User: The target is an acyl-CoA thioester hydrolase from Gammaproteobacteria.

Target sequence: MSAKYFSEQFNPRFNDTDALGHINNTMVPVWFEGARDPVFRWFSPELDTTDWRLILAKIDVSFIDQMYYGKPMEVRTYIGRIGGSSFDVYQELWQNNKCCASGTAVMVHYNYQQQKSVKIPEEVLIQMNQYLHNLKSD

Starting binder sequence: SPERFERLLRRILKSYEPIEIRAKSPGFNPEEDLGDVDYFEKDDDGNLRLVYKNGSIAIFRRR

A model of the two together, with the target as the first chain:
């Protein structure tokens, strides 16, 4: 059975382009971050930044194909890896039925007051497993 | 109480069978040592790849 994913669809702005009409690759990490809100809500349902529960430890982004102004885009958000306190958010950026960029964000469930990592709640682990993407093995 | 993570893995693995084990220690038993799993992921074929804290790896195929 295919993994679930969160979908965010949007149109790029004129200002997101370079001088030649291609989408500026520096926008990709920004769009991936904006698309993580549904994952954040598993830990902070109201997105209350005064009671935040996550640390972003690392991101990587691969630029696969050029993207263009004037055509809609979609970010697909999956879970890429599940640990006891940490997990990967795996994301793809799609345009014209092609995956044009992909990336991984390493997230840690964290208690800021105690300054330590915290086990992921069981109900969240169950949700994550439904979103666990089939990663290519190396 | 047992780790929430370990409990999830036990439930998932009821639908899987081991197909490959890369042990870093003698007597390693992937299903008995689930408390030592660092993380898990799915490979391109839908197999579960469990990575253990000591570097051992177990791969499980869906039944």
């Amino acid at each position: 059975m295919s993994a679930k994913y969160f979908s965010e669809q949007f149109n790029p702005r004129f200002n997101d382009t370079d001088a030649l009409g291609h989408i500026n690759n520096t926008m990709v990490p920004v769009w991936f971050e904006g698309a993580r809100d549904p994952v954040f809500r598993w830990f902070s349902p109201e997105l209350d930044t005064t009671d935040w529960r996550l640390i972003l430890a690392k991101i990587d982004v691969s630029f696969i194909d050029q993207m263009y102004y004037g055509k809609p885009m979609e970010v697909r958000t999956y879970i890429g890896r599940i640990g006891g306190s940490s997990f990967d958010v795996y994301q793809e950026l799609w345009q014209n039925n092609k995956c044009c960029a992909s990336g991984t964000a390493v997230m840690v469930h964290y208690n800021y007051q105690q300054q330590k990592s915290v086990k992921i709640p069981e109900e969240v682990l169950i949700q994550m497993n439904q979103y666990l993407h089939n990663l290519k093995s190396d | 109480s047992p780790e929430r993570f370990e409990r999830l893995l036990r439930r998932i693995l009821k639908s899987y069978e081991p197909i490959e084990i890369r042990a870093k220690s003698p007597g390693f038993n992937p299903e008995e040592d689930l408390g030592d799993v660092d993380y898990f992921e799915k490979d391109d074929d839908g197999n579960l790849r469990l990575v253990y804290k000591n570097g051992s790896i177990a791969i499980f195929r869906r039944r």

All structures and binding effects discussed here are predicted, not measured.

What does Tyr39Glu do in the binder's second strand?

Reply: It is predicted to weaken binding. Tyr39 rests against the target's Arg81, and although glutamate could in principle pair with arginine, this design has no reliably modelled binding position. The broad aromatic ring may matter more than an opposite charge. The starting design remains the reference.

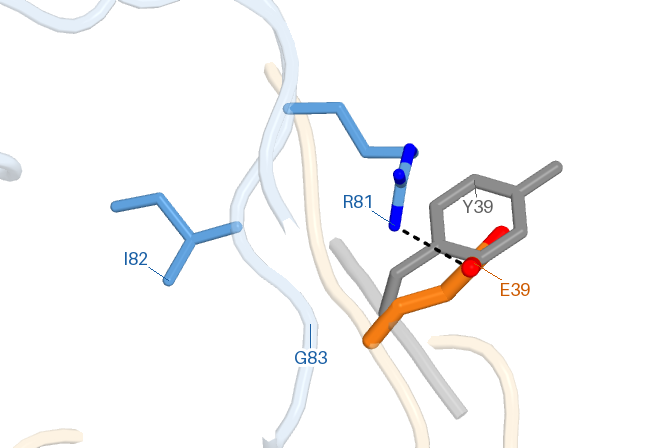
Tyr39Glu, with the old side chain in gray, the new one in orange, and target residues Arg81, Ile82 and Gly83 in blue. Throughout, dashed lines are the polar contacts of just the one model drawn; the text counts only contacts that most of the models share.

User: What about Phe5Met, in the first helix?

Reply: Predicted binding is about the same. Phe5 touches the target's Ile82, Gly83, Gly84 and Leu125, while methionine keeps only Gly83. That suggests the large ring is dispensable here. The reference keeps Phe5.

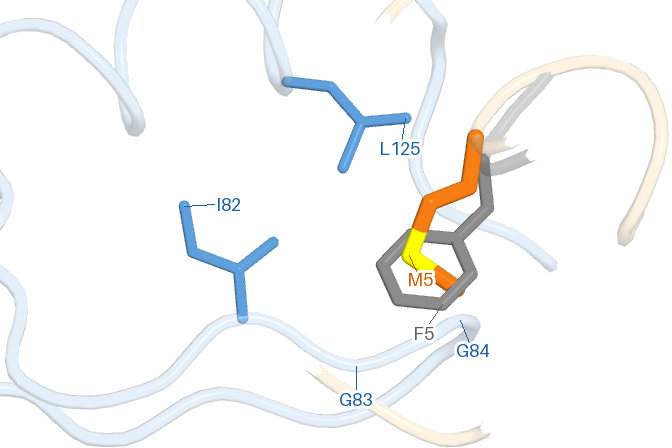
Phe5Met beside target residues Ile82, Gly83, Gly84 and Leu125.

User: How does Tyr39Asp compare with the reference?

Reply: It is a poorer predicted binder, so Tyr39 stays. The ring that lay against the target's Arg81 is gone, and the complex becomes uncertain. Neither acidic side chain appears able to replace it.

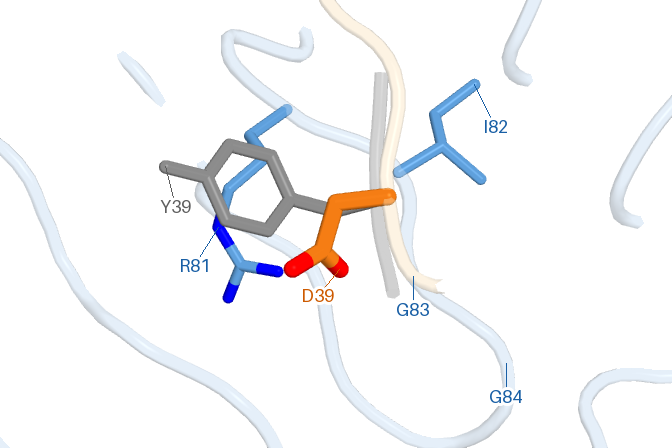
Tyr39Asp with target residues Arg81, Ile82, Gly83 and Gly84.

User: And Phe40Ile, one residue along the strand?

Reply: This design is predicted to bind about as well. Both residues form a backbone hydrogen bond with the target's Ile82 and nestle against its Ile82 and Leu132. Another hydrophobic side chain seems to do the same job, and the reference is unchanged.

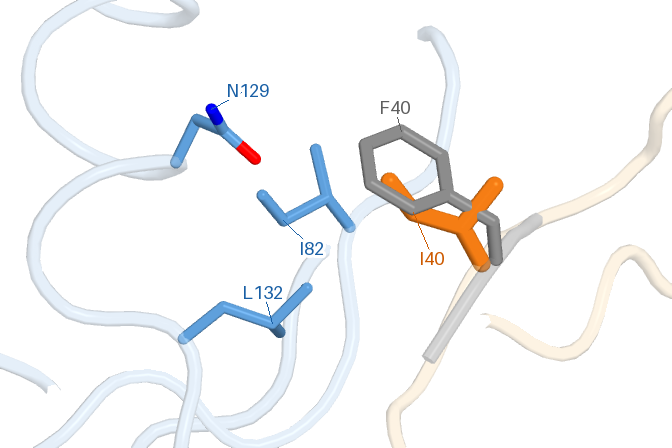
Phe40Ile near target residues Ile82, Asn129 and Leu132.

User: What happens with Asp44Lys, in the loop after that strand?

Reply: The change is predicted to strengthen binding. Asp44 makes a backbone hydrogen bond with the target's Leu135 and touches its Lys136. Lysine keeps the hydrogen bond and loses the Lys136 contact, so the contacts do not explain the gain. This design becomes the reference.

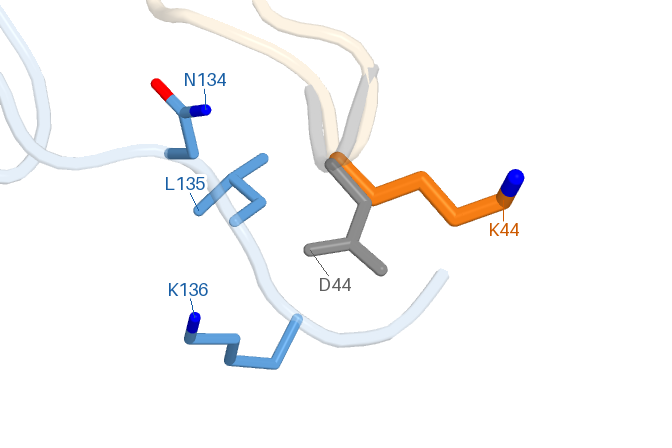
Asp44Lys alongside target residues Asn134, Leu135 and Lys136.

User: With Lys44 in place, what does Leu8Val do in the first helix?

Reply: It gives a better predicted binder. Leu8 lies against Leu125 and Ile126 on a target helix, whereas valine meets Glu122 and Leu125. The shorter hydrophobic side chain may let the two helices fit together more comfortably. Val8 is carried forward.

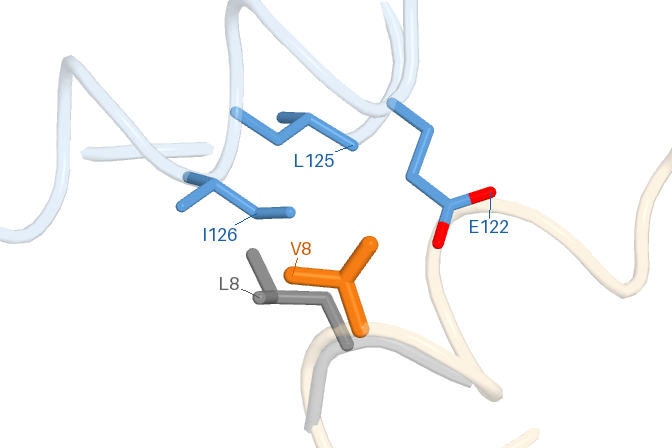
Leu8Val with target residues Glu122, Leu125 and Ile126.

User: How does Arg4Lys fare, near the start of the binder's helix?

Reply: Predicted binding is essentially unchanged. Arginine sits against the target's Pro121, while lysine only grazes its Ile120, Glu122 and Leu125. Losing the arginine contact apparently costs little. The reference retains Arg4.

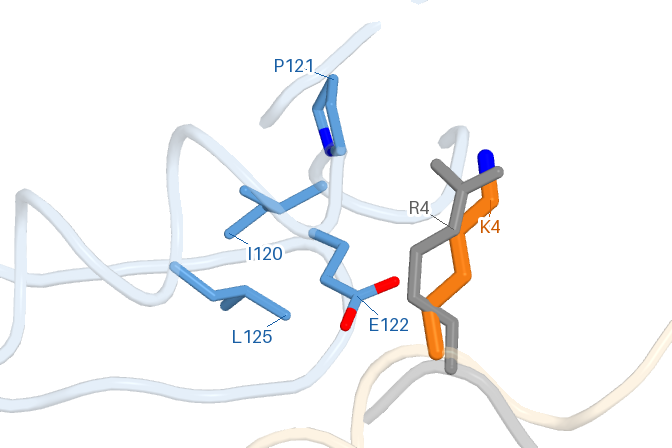
Arg4Lys near target residues Ile120, Pro121, Glu122 and Leu125.

User: What about Lys42Leu, in the second strand?

Reply: It is predicted to bind far worse. Lys42 lies along the target's Leu132 and Asn134 and forms a backbone hydrogen bond with its Leu135. Leucine keeps that bond and the Leu132 contact but trades Asn134 for His133, and the binder's Glu41 gains a contact with the target's Arg81. This partly polar loop may prefer lysine's long chain and charged tip, though the contacts hardly explain so large a loss. Lys42 stays.

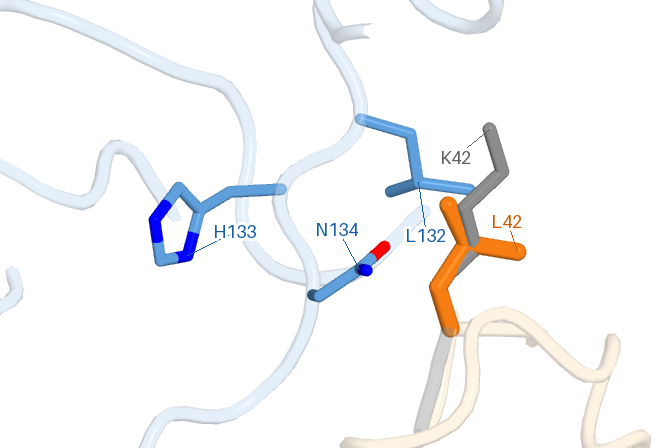
Lys42Leu beside target residues Leu132, His133 and Asn134.

User: What does Arg4Pro do?

Reply: This design is predicted to bind better and becomes the reference. The residue's contact shifts from the target's Pro121 to its Glu122. Proline restricts the backbone and is often well suited to a helix's first turn, so it may steady this end of the binder.

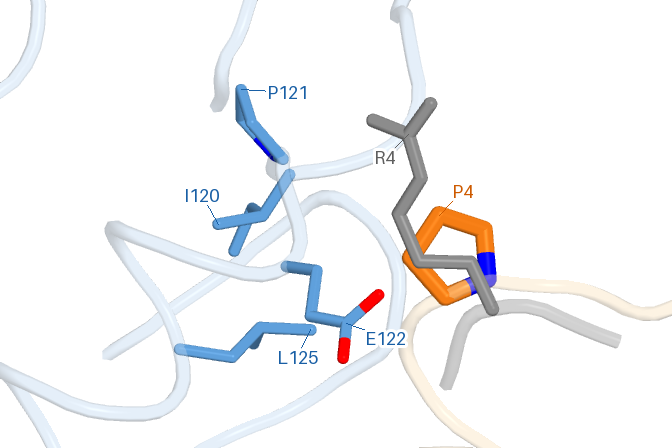
Arg4Pro with target residues Ile120, Pro121, Glu122 and Leu125.

User: And Ile12Val, farther along the helix?

Reply: That change is predicted to weaken binding. Ile12 rests on the target's Asn129, which valine, one carbon smaller, scarcely reaches. The extra reach seems useful here, and the reference keeps isoleucine.

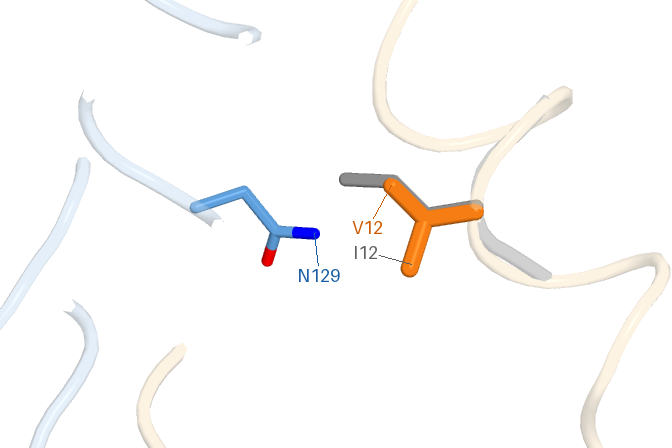
Ile12Val next to target residue Asn129.

User: How does Phe40Tyr compare?

Reply: It is a comparable predicted binder. Tyrosine preserves the backbone hydrogen bond to the target's Ile82 and the contacts with its Ile82 and Leu132, and adds a hydrogen bond to its Asn129. That bond may only repay the cost of taking polar groups out of water. Phe40 remains in the reference.

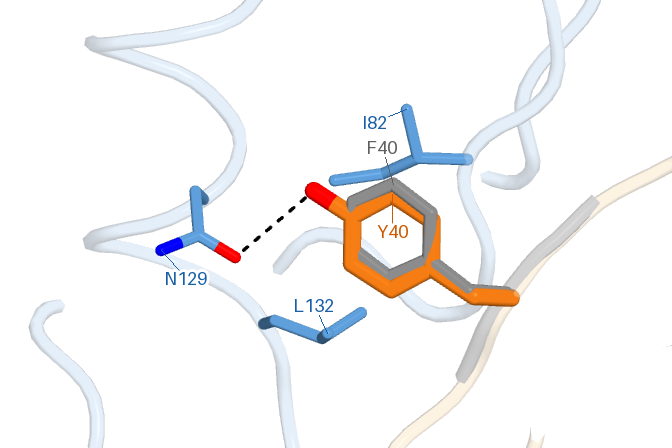
Phe40Tyr among target residues Ile82, Asn129 and Leu132.

User: What about Glu3Val, in the loop before the helix?

Reply: It leaves predicted binding about level. Glu3 forms a salt bridge with the target's Lys119 in the starting design but only brushes it in the current reference. Valine settles against that lysine, perhaps exchanging one modest interaction for another. The change is not kept.

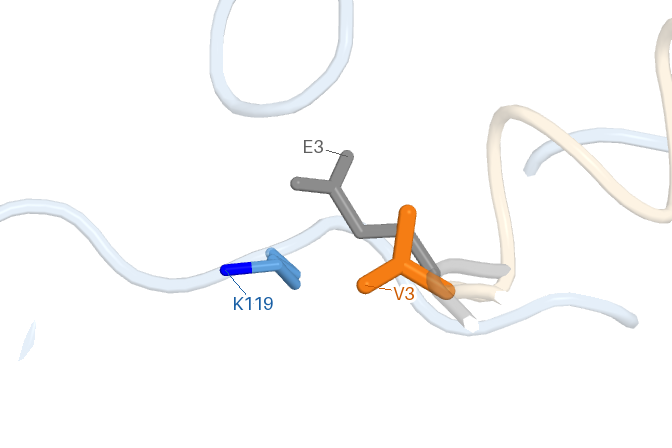
Glu3Val beside target residue Lys119.

User: What happens with Arg49Ile, in the third strand?

Reply: It is predicted to weaken binding greatly. Arg49 makes only a glancing contact with the target's Leu135, yet with isoleucine the binder cannot be placed with confidence. That small contact does not explain the loss, and arginine might instead support the binder's fold or charge balance. Arg49 stays.

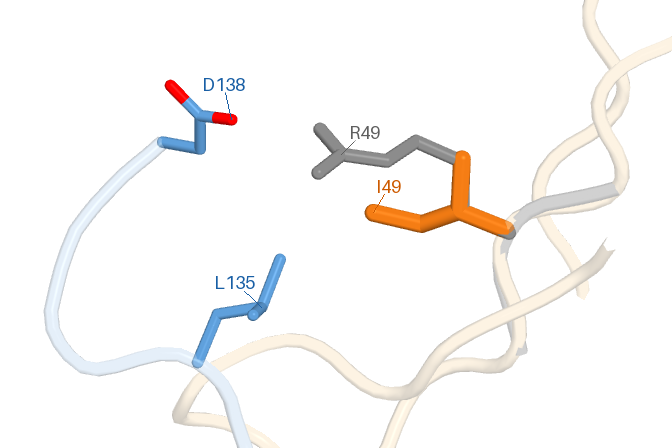
Arg49Ile, with the variant laid onto the reference's pose, near target residues Leu135 and Asp138.

User: What does Tyr39Glu do in the current reference?

Reply: Here it makes a far poorer predicted binder. Tyrosine still leans on the target's Arg81, and glutamate again leaves the binding arrangement uncertain. The changes kept elsewhere do not appear to make the ring expendable, so Tyr39 is retained.

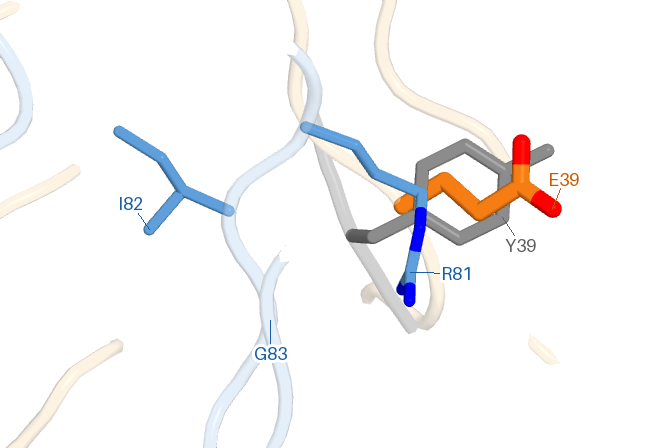
Tyr39Glu, with the variant laid onto the reference's pose, beside target residues Arg81, Ile82 and Gly83.

User: How about Phe5Leu?

Reply: It is predicted to strengthen binding. Leucine keeps phenylalanine's contacts with the target's Gly83, Gly84 and Leu125, giving up only Ile82. A compact, branched side chain may fit against these glycines better than a rigid ring, while holding contacts that flexible methionine loses. Leu5 joins the reference.

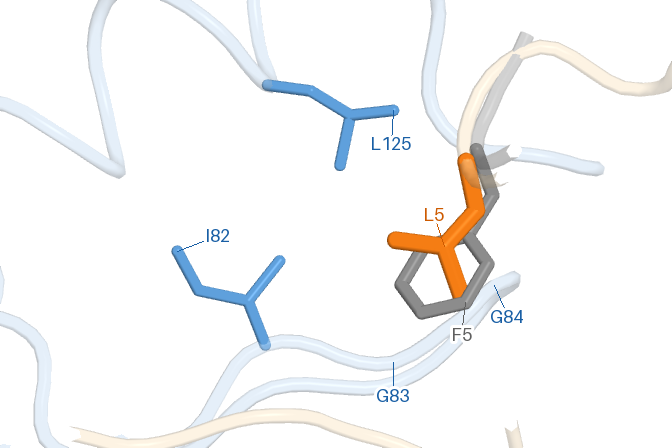
Phe5Leu with target residues Ile82, Gly83, Gly84 and Leu125.

User: And Phe40Arg?

Reply: This design is predicted to bind much worse. Phe40 provides a backbone hydrogen bond to the target's Ile82 and covers its Ile82 and Leu132, whereas arginine yields no dependable model of the complex. Since isoleucine and tyrosine are tolerated, the likely problem is a charge on this hydrophobic patch. The reference stands.

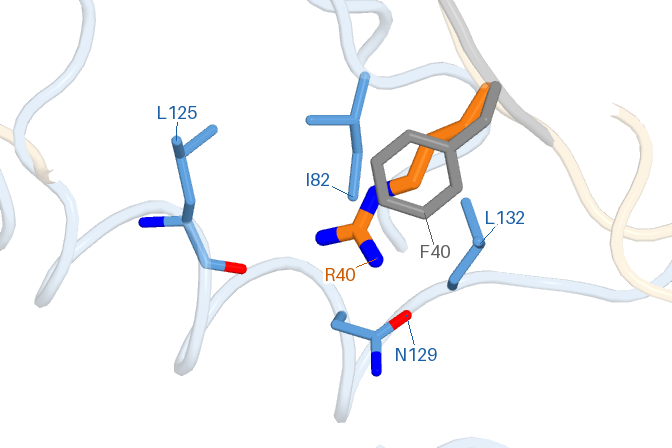
Phe40Arg, with the variant laid onto the reference's pose, among target residues Ile82, Leu125, Asn129 and Leu132.

User: What does Ile12Gln do?

Reply: It is predicted to weaken binding sharply. Isoleucine's contact with the target's Asn129 gives way to an uncertain complex, even though glutamine could in principle hydrogen-bond with asparagine. Together with the valine result, this suggests a need for both hydrophobicity and sufficient size. Ile12 is kept.

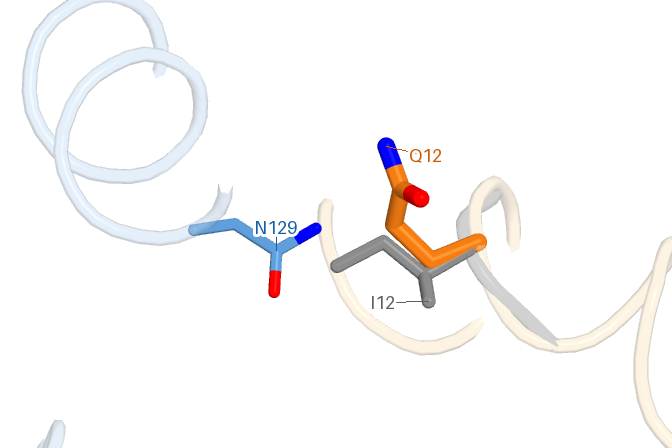
Ile12Gln, with the variant laid onto the reference's pose, next to target residue Asn129.

User: How does Pro4Val fare?

Reply: It is a much poorer predicted binder. In the reference, Pro4 touches the target's Lys119 and Glu122, and valine keeps only Glu122. The binder's Val8 also loses a contact it now makes with the target's Ile126. An effect a full turn away fits the idea that proline helps position the helix. Pro4 stays.

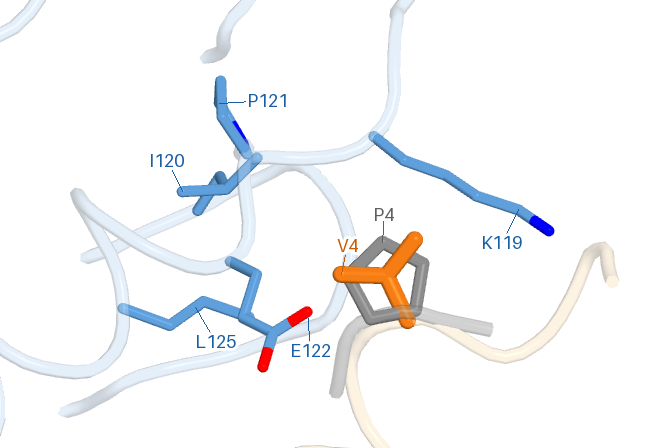
Pro4Val with target residues Lys119, Ile120, Pro121, Glu122 and Leu125.

User: What about Lys42Leu in this reference?

Reply: Again it is predicted to bind far worse. Lys42 contacts the target's Leu132 and Asn134 and makes a backbone hydrogen bond with its Leu135, but this time leucine holds no consistent contact with the target. A large loss in both backgrounds suggests that lysine helps seat this strand. The change is not carried forward.

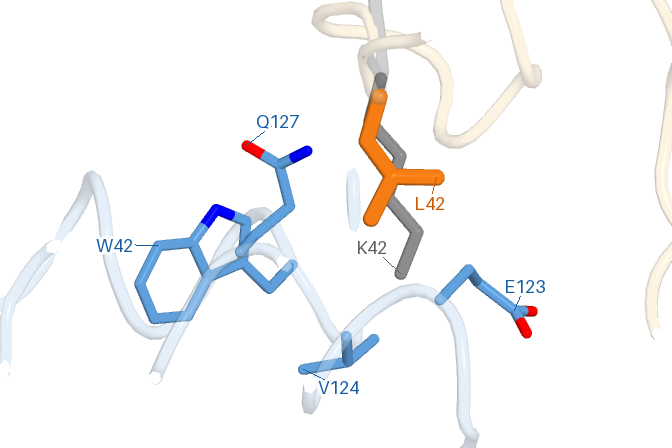
Lys42Leu, with the reference binder laid onto the new pose, and target residues Trp42, Glu123, Val124 and Gln127.

User: Which design is best overall?

Reply: It is the reference carrying Arg4Pro, Phe5Leu, Leu8Val and Asp44Lys. It is predicted to bind far better than the starting design, and its interface is modelled with confidence.

Its sequence is: SPEPLERVLRRILKSYEPIEIRAKSPGFNPEEDLGDVDYFEKDKDGNLRLVYKNGSIAIFRRR

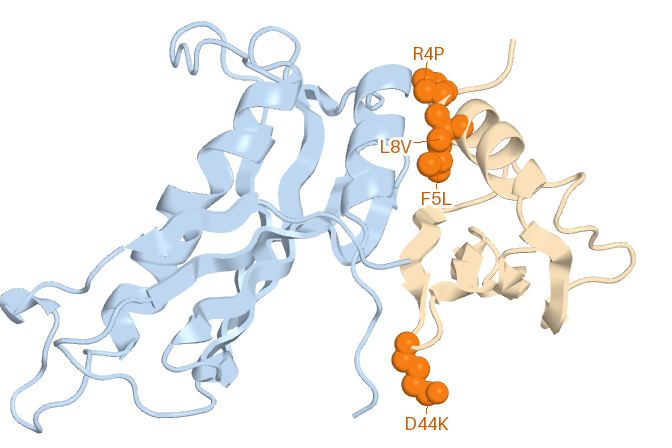
The whole final complex, with the target in pale blue, the binder in pale orange, and side chains that differ from the start as orange spheres.

User: What does this target want from a binder?

Reply: The predictions favor an interface carried by the binder's first helix and second strand. On the helix, they favor proline at position 4, beside the target's Lys119 and Glu122, and compact hydrophobic residues at positions 5 and 8: leucine against the target's Gly83, Gly84 and Leu125, and valine against its Glu122, Leu125 and Ile126. Smaller is not always better, since position 12 does best with isoleucine reaching the target's Asn129. The binder's Arg7 forms a salt bridge with the target's Glu122, though no design tests its importance.

On the strand, binder positions 40 and 42 make backbone hydrogen bonds to the target's Ile82 and Leu135. The favored side chains are tyrosine at 39 against the target's Arg81, a largely hydrophobic residue at 40 (phenylalanine, isoleucine or tyrosine) over its Ile82 and Leu132, and lysine at 42 along its Leu132 and Asn134. Elsewhere in the binder, lysine is preferred to aspartate at 44 and arginine to isoleucine at 49, for reasons the contacts leave open, while position 3 accepts glutamate or valine.

For predicted binding, the choices to avoid are acidic residues at 39, arginine at 40, leucine at 42, isoleucine at 49, valine at 4, and valine or glutamine at 12.